Engineer: This site on a bacterial N-acetylmuramoyl-L-alanine amidase mixes nonpolar patches with charged loops. How can a 63-residue minibinder complement both?

Target: MPPPLPRIIDHPSPSHDARPTDAGVDMVILHYTGMPTGEAALTRLCDPSAKVSAHYLIEEDGRLFRLVDEDRRAWHAGVSRWQDCDNCNHVSIGIELVNPGHEFGYRPFPSPQIDTVLALLSDIQGRWSVPASRFVGHSDVAPARKADPGPLFPWDRLARHGFGLWSARDGADPTPLARTGDRGAQVAAMQERLGALGYGLKPSGLYDHETEAVVRAFQMHWRPNSVTGVFDRGSGIILKDVLDRAQVRGGTGQF

Starting binder: MSNVVEHYKKGDRYFLLLKDTNAESEYDELKEPAYTFWDGKKMYPLTEEEAEEIKKLLEELNK

Folding the sequences together gives this model.
């Protein structure tokens, strides 16, 4: 059972606009703030000159701030793509977890913070029907430029509560299958599978820097014990299993 | 990677110079770079000239 929802602290941000008229919410994007303090992050998310916002901010102690109403578009995903969506701001709820990030001291997410994430996601699903394949990180929708929420974010714990996809397969085999500089049909097939999951990656058959970034993002999300940017057998096992689970839940065979 | 261009820490207080560009902006229609300064309490929008001056100051403080 998810934890009880804490009291919502309203802290309105002016930084929002209309969603497209036919858009509902069908995606959740998890972020970390990447700022030295929650106060700095909160101030930035509410500063109209910064051109950045999110729907929610969750402090390390589990306090829950609402900044932008869910029916409004917040400005959190930027240039992004996931599945058939080219601008993820249009259809998503952005949740910022206070965490210094890689630049100021990336660290585990405290239990009270994750408890609040779970409670909030349960509350959101009472209003919206976000598919399991659309609970994602900023790094999933913008892998070339973003690394949040990073490999310490407990995607497995979210999935146990129905918030996302997860594979319990053993992903430890580090045997390389493809890496930067490689090309050919095997690379194209791997790229196609990553694209089928949702990544904005075309099956070019060239393992380029964009491909490496997507592999790192995939690993941070579903194989966090070893984030190498090298597509190995363990990554392949996990990717196949996650795709199989997405097809059962999605019911079509395409995303 | 990060929108922080430069920072200075004195004790527990951070001073941050932040830059957002169209390629790095969360607001996907940003036409011009946006600069802001966090002084540990407030955010200040900056012109490009002011941002260059602040960057130099923070770099000097870090020496």
């Amino acid at each position: 059972m998810p934890p009880p929802l804490p009291r919502i602290i309203d802290h309105p941000s002016p930084s929002h606009d209309a969603r497209p008229t036919d858009a509902g919410v069908d995606m959740v994007i998890l972020h970390y703030t990447g700022m030295p303090t929650g106060e700095a992050a909160l101030t930035r998310l509410c500063d109209p000159s910064a051109k950045v916002s999110a729907h929610y901010l969750i402090e390390e102690d589990g306090r829950l701030f609402r900044l932008v109403d869910e029916d409004r578009r917040a400005w959190h995903a930027g240039v992004s793509r996931w599945q058939d969506c080219d601008n993820c701001n249009h259809v998503s709820i952005g949740i910022e977890l206070v965490n210094p990030g890689h630049e100021f001291g990336y660290r585990p997410f405290p239990s009270p913070q994750i408890d609040t994430v779970l409670a909030l996601l349960s509350d959101i699903q009472g209003r919206w029907s976000v598919p399991a394949s659309r609970f994602v990180g900023h790094s999933d929708v913008a892998p070339a430029r973003k690394a949040d929420p990073g490999p310490l974010f407990p995607w497995d714990r979210l999935a146990r509560h129905g918030f996302g996809l997860w594979s319990a397969r053993d992903g430890a085999d580090p045997t390389p299958l493809a890496r930067t500089g490689d090309r050919g049909a095997q690379v194209a097939a791997m790229q196609e599978r990553l694209g089928a999951l949702g990544y904005g990656l075309k099956p070019s058959g060239l393992y380029d820097h964009e491909t490496e970034a997507v592999v790192r993002a995939f690993q941070m999300h579903w194989r966090p014990n070893s984030v190498t940017g090298v597509f190995d057998r363990g990554s392949g096992i996990i990717l196949k299993d996650v795709l199989d689970r997405a097809q059962v839940r999605g019911g079509t065979g395409q995303f | 990677m990060s929108n922080v261009v430069e920072h200075y820490k004195k004790g527990d207080r951070y001073f941050l110079l932040l830059k957002d560009t169209n390629a790095e902006s969360e607001y996907d229609e940003l036409k011009e770079p946006a600069y802001t300064f966090w002084d540990g309490k407030k955010m200040y929008p900056l012109t490009e000239e002011e941002a260059e001056e602040i960057k130099k100051l923070l770099e000097e403080l870090n020496k």

Analyst: We can compare each variant with the parent, the best design so far. All structures and outcomes here are computed, not measured.

Engineer: Binder D28 contacts target R73, G78 and N87, while W38 rests against target E39, A40 and T43. Is D28E+W38Y beneficial, detrimental or neutral?

Analyst: Neutral, as modelled, so the parent stays. The pose shifts, E28 has no stable partner, and Y38 keeps target A40 and T43.

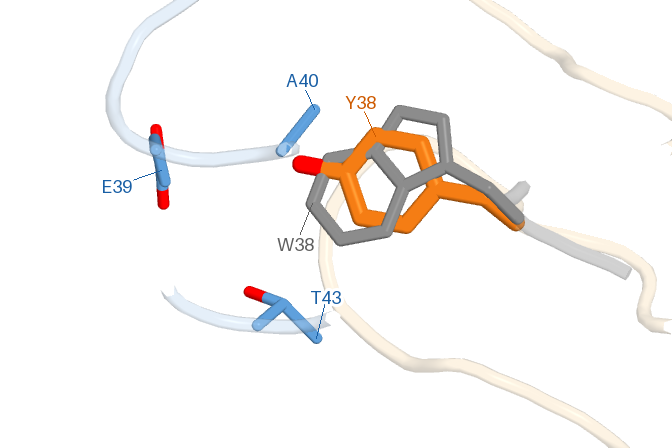
W38Y near target E39, A40 and T43, with the old side chain gray, the new orange and target residues blue. Only one of the repeated predictions is pictured each time, with dashes for its possible hydrogen bonds; some don't hold up in repeat predictions, and the text doesn't count them.

Engineer: Binder S2 hydrogen-bonds to target E103, and A34 grazes target S49. Is S2Y+A34G predicted to bind more strongly?

Analyst: No, far more weakly, with no reliable placement predicted. Tyrosine may crowd the interface, or glycine may loosen its strand.

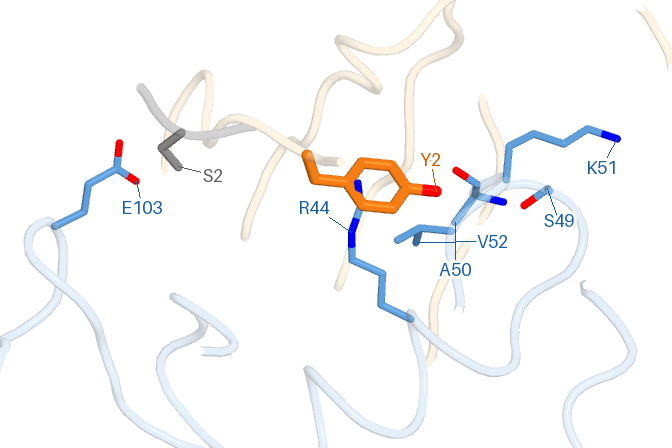
S2Y overlaid on the parent's pose, with target R44, S49 and E103.

Engineer: Binder P45, in the fourth strand, sits against target S49. Should P45L go into affinity maturation?

Analyst: No; it undermines predicted binding. The pose becomes uncertain, perhaps because proline's compact ring fits better there.

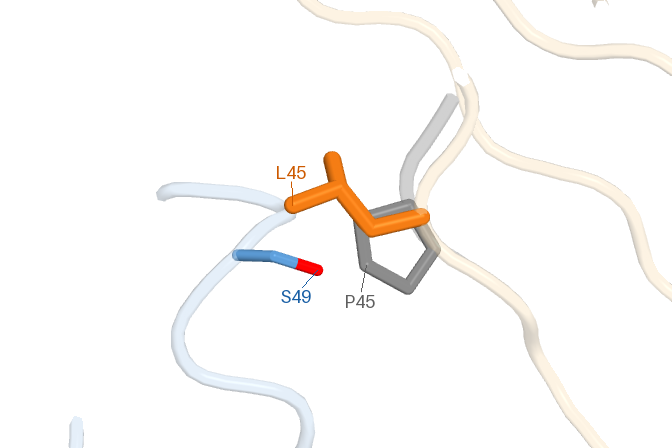
P45L beside target S49.

Engineer: Binder M1 has no lasting contact, and A34 skims target S49. Is M1I+A34L favourable or unfavourable?

Analyst: Favourable in the prediction, making it the parent. I1 nestles among target T33, M35, A41, L45, V52 and E96, with backbone hydrogen bonds to T33 and R44. L34 meets target K51. Either change could help by burying nonpolar surface.

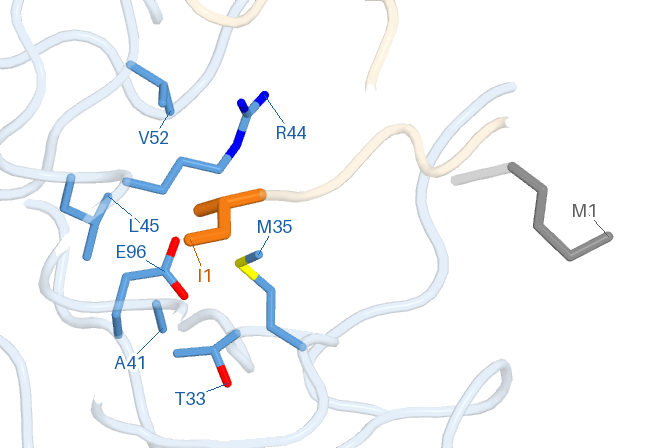
M1I, with the old binder overlaid on the new pose, among target T33, M35, L45 and V52.

Engineer: Binder L18, in the second strand, leans on target R44. Would L18D compromise the hold?

Analyst: Yes, severely, the prediction suggests, and no dependable pose emerges. Nonpolar contact with arginine's long side chain probably matters more than offering an opposite charge.

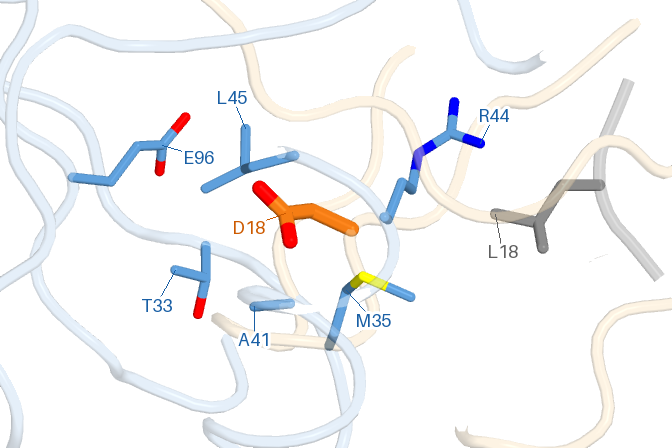
L18D overlaid on the parent's pose, near target M35 and R44.

Engineer: Which label fits L18F+A23E+W38Y? Binder L18 contacts target R44, A23 brushes target R145, and W38 covers target E39, A40 and T43.

Analyst: Beneficial, by prediction, and all three carry forward. F18 reaches target M35 as well as R44, E23 remains peripheral, and Y38 keeps target A40 and T43. The larger nonpolar group at 18 may help, but its effect is not isolated.

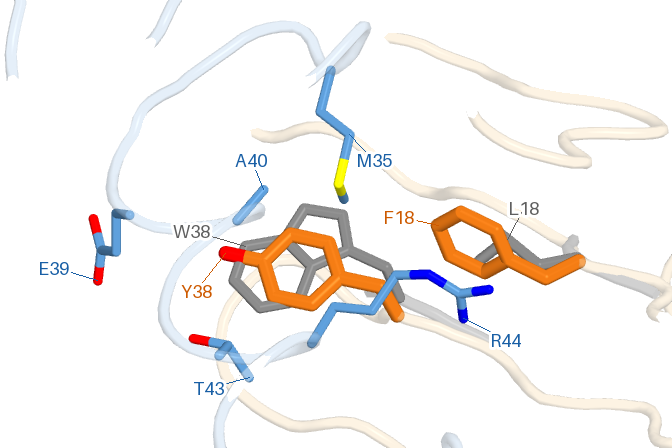
W38Y and L18F with target M35, A40, T43 and R44.

Engineer: Binder loop residue E26 forms salt bridges with target R145 and K146. E29 pairs with target R73 near D17, and Y44 grazes target S49. Does E26K+E29D+Y44R bind more strongly?

Analyst: No, predicted binding is far weaker, with no trustworthy pose. K26 could be repelled by the target's positive pair, though the other changes may contribute.

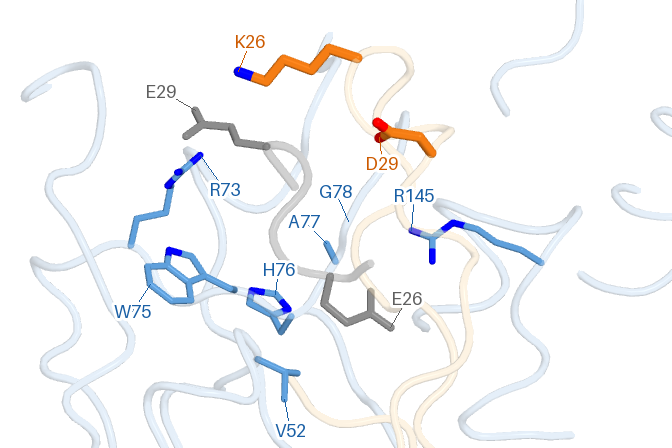
E26K and E29D overlaid on the parent's pose, near target R73, H76 and R145.

Engineer: In this parent's model, binder I1 only brushes target Y32 and K146. Should I1E advance?

Analyst: No; computed binding falls sharply. E1 finds no steady partner, while binder E26 loses its links to target G78 and R145. Charge seems unwelcome at this terminus, though the local contacts don't explain so large a loss.

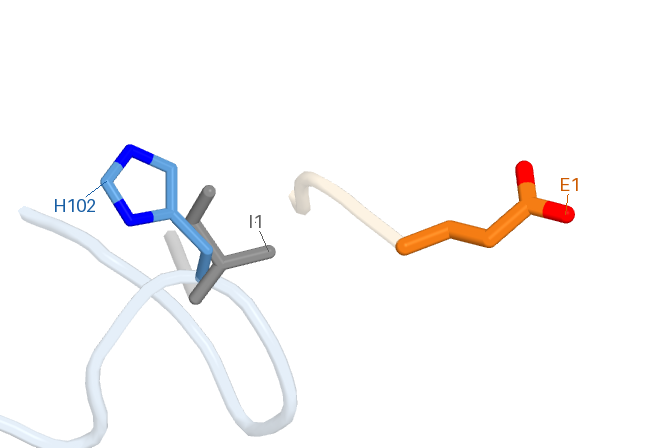
I1E, with the old binder overlaid on the new pose, near target H102.

Engineer: Binder S2 now hydrogen-bonds to the backbone of target G34, and L16 lies against target P36 and F104. Is S2N+L16P favourable or unfavourable?

Analyst: Strongly unfavourable, as modelled. N2 preserves the hydrogen bond, but P16 loses both contacts. Proline, which also disrupts strand hydrogen bonding, is the likelier cause.

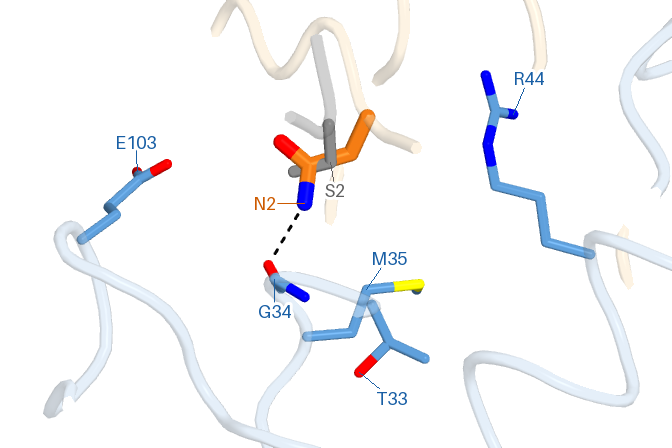
S2N near target G34 and E103.

Engineer: Binder E26 bridges to target R145 and K146, and D28 to target R73. Would E26D+D28Y compromise the hold?

Analyst: Yes, the predicted hold is much weaker and the placement uncertain. Aspartate may be too short, or tyrosine too bulky.

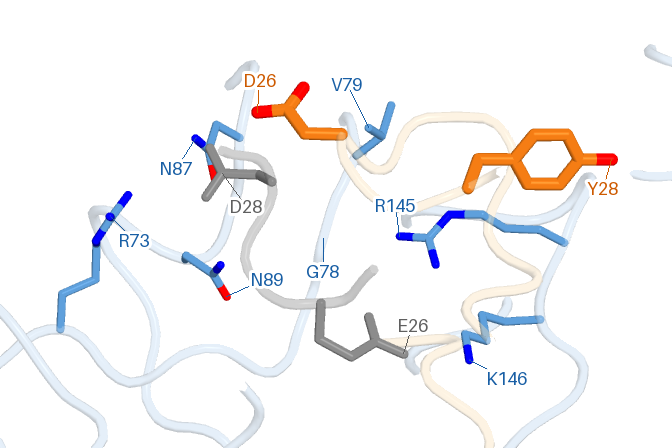
E26D+D28Y overlaid on the parent's pose, with target R73, N87, R145 and K146.

Engineer: Binder F18 contacts target M35 and R44, and P45 meets target S49. How would you label F18E+P45S?

Analyst: Highly detrimental in the model. E18 gains a salt bridge to target R44 but loses M35, and S45 hardly reaches target S49. As with L18D, charge seems a poor substitute for nonpolar contact.

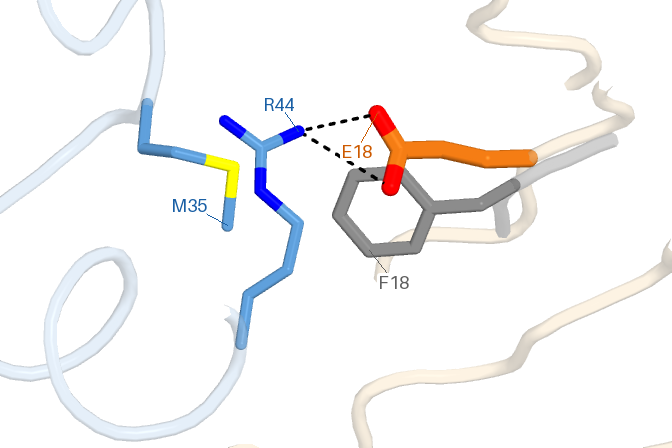
F18E beside target M35 and R44.

Engineer: Binder loop residue N22 lightly touches target V79. Is N22P predicted to bind more strongly?

Analyst: Yes, it is, and it becomes the parent. P22 also just skims target V79, so the contacts don't explain the gain. Proline may stiffen the loop in a useful shape.

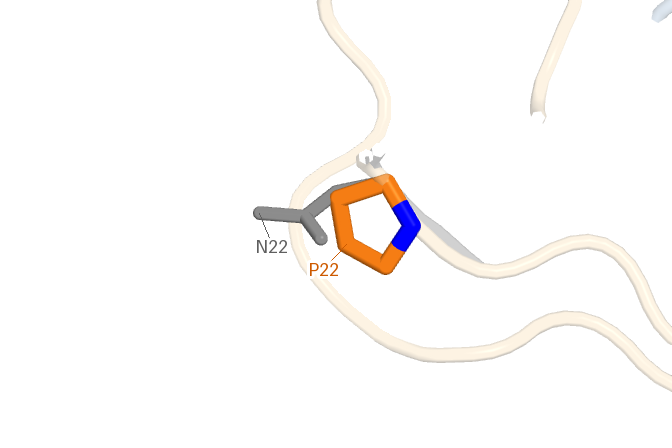
N22P, with no target residue close enough to draw.

Engineer: Binder F18 rests on target M35 and R44, E23 grazes target V79 and R145, and E26 pairs with target R145 and K146. Should F18L+E23D+E26M advance?

Analyst: No; modelled binding weakens. L18 and D23 keep the same partners. M26 retains the backbone hydrogen bonds but lacks the salt bridges, and binder E29 loses target R73. Reduced polarity at 26 or reduced bulk at 18 could be responsible.

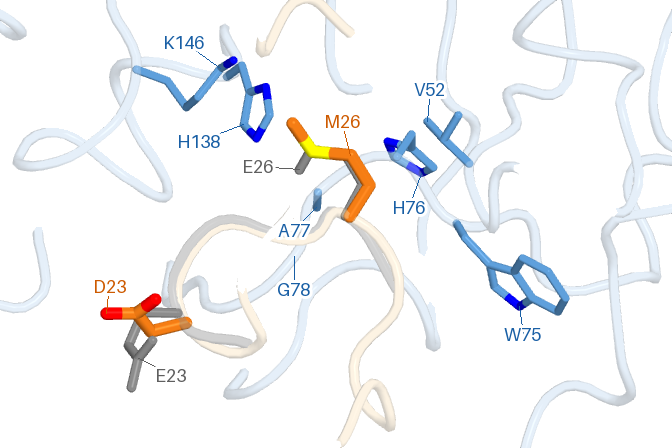
E26M and E23D with target V52, H76, H138 and K146.

Engineer: Binder E29 pairs with target R73, and M43 lies across target T43, R44 and D47. Is E29D+M43L favourable or unfavourable?

Analyst: Neither; the prediction looks neutral, so the parent stays. D29 loses the salt bridge, and L43 contacts target D47 and A50. Both positions seem to have some latitude.

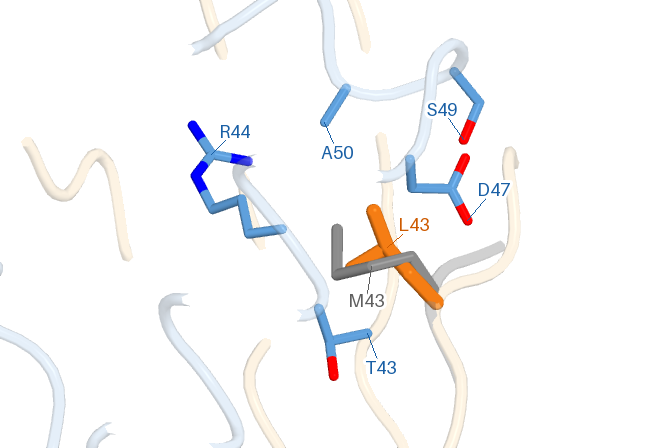
M43L near target T43, R44, D47 and A50.

Engineer: Binder E26 bridges to target R145 and K146, while D28 engages target R73, N87 and N89. Would E26Q+D28T compromise the hold?

Analyst: Unlikely; the predicted hold is about the same, and the parent stays. Their salt bridges disappear, but Q26 still contacts target V52 and H76 and keeps backbone hydrogen bonds to G78 and N89. T28 hydrogen-bonds to target N87. Shape and polarity may matter more here than negative charge.

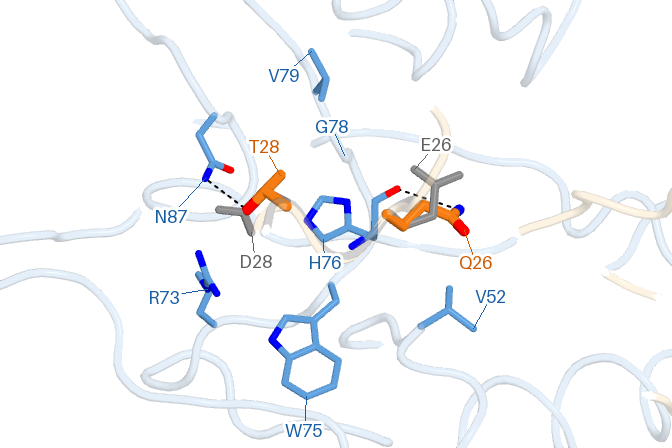
E26Q+D28T with target R73, H76, G78 and N87.

Engineer: Which design is best overall?

Analyst: M1I+L18F+N22P+A23E+A34L+W38Y, which is predicted to bind far better than the start, with a confidently modelled interface.

Its sequence is: ISNVVEHYKKGDRYFLLFKDTPEESEYDELKEPLYTFYDGKKMYPLTEEEAEEIKKLLEELNK

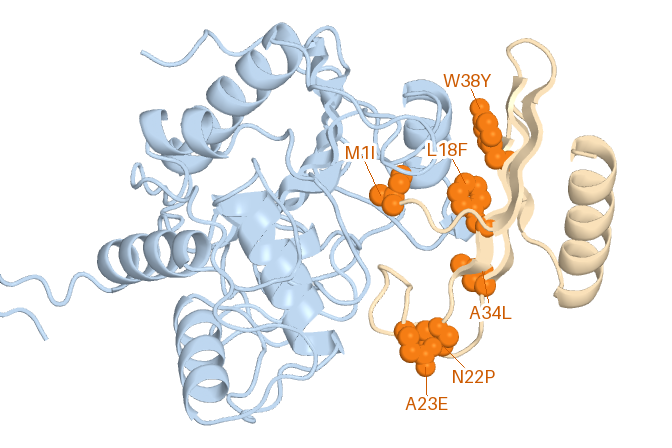
The final complex, with the target pale blue, the binder pale orange and changed side chains as orange spheres.

Engineer: What does this target want from a binder?

Analyst: The predictions favour nonpolar side chains at binder 1, 16 and 18, against target M35, P36, R44, L45 and F104, with L34 beside target K51. In the binder's loop, they favour proline at 22, glutamate or glutamine at 26, and a modestly sized polar residue at 28. They argue against acids at 1 and 18 and leucine at 45. Proline at 16, lysine or aspartate at 26, and tyrosine at 28 also look risky, although each appears only alongside other changes.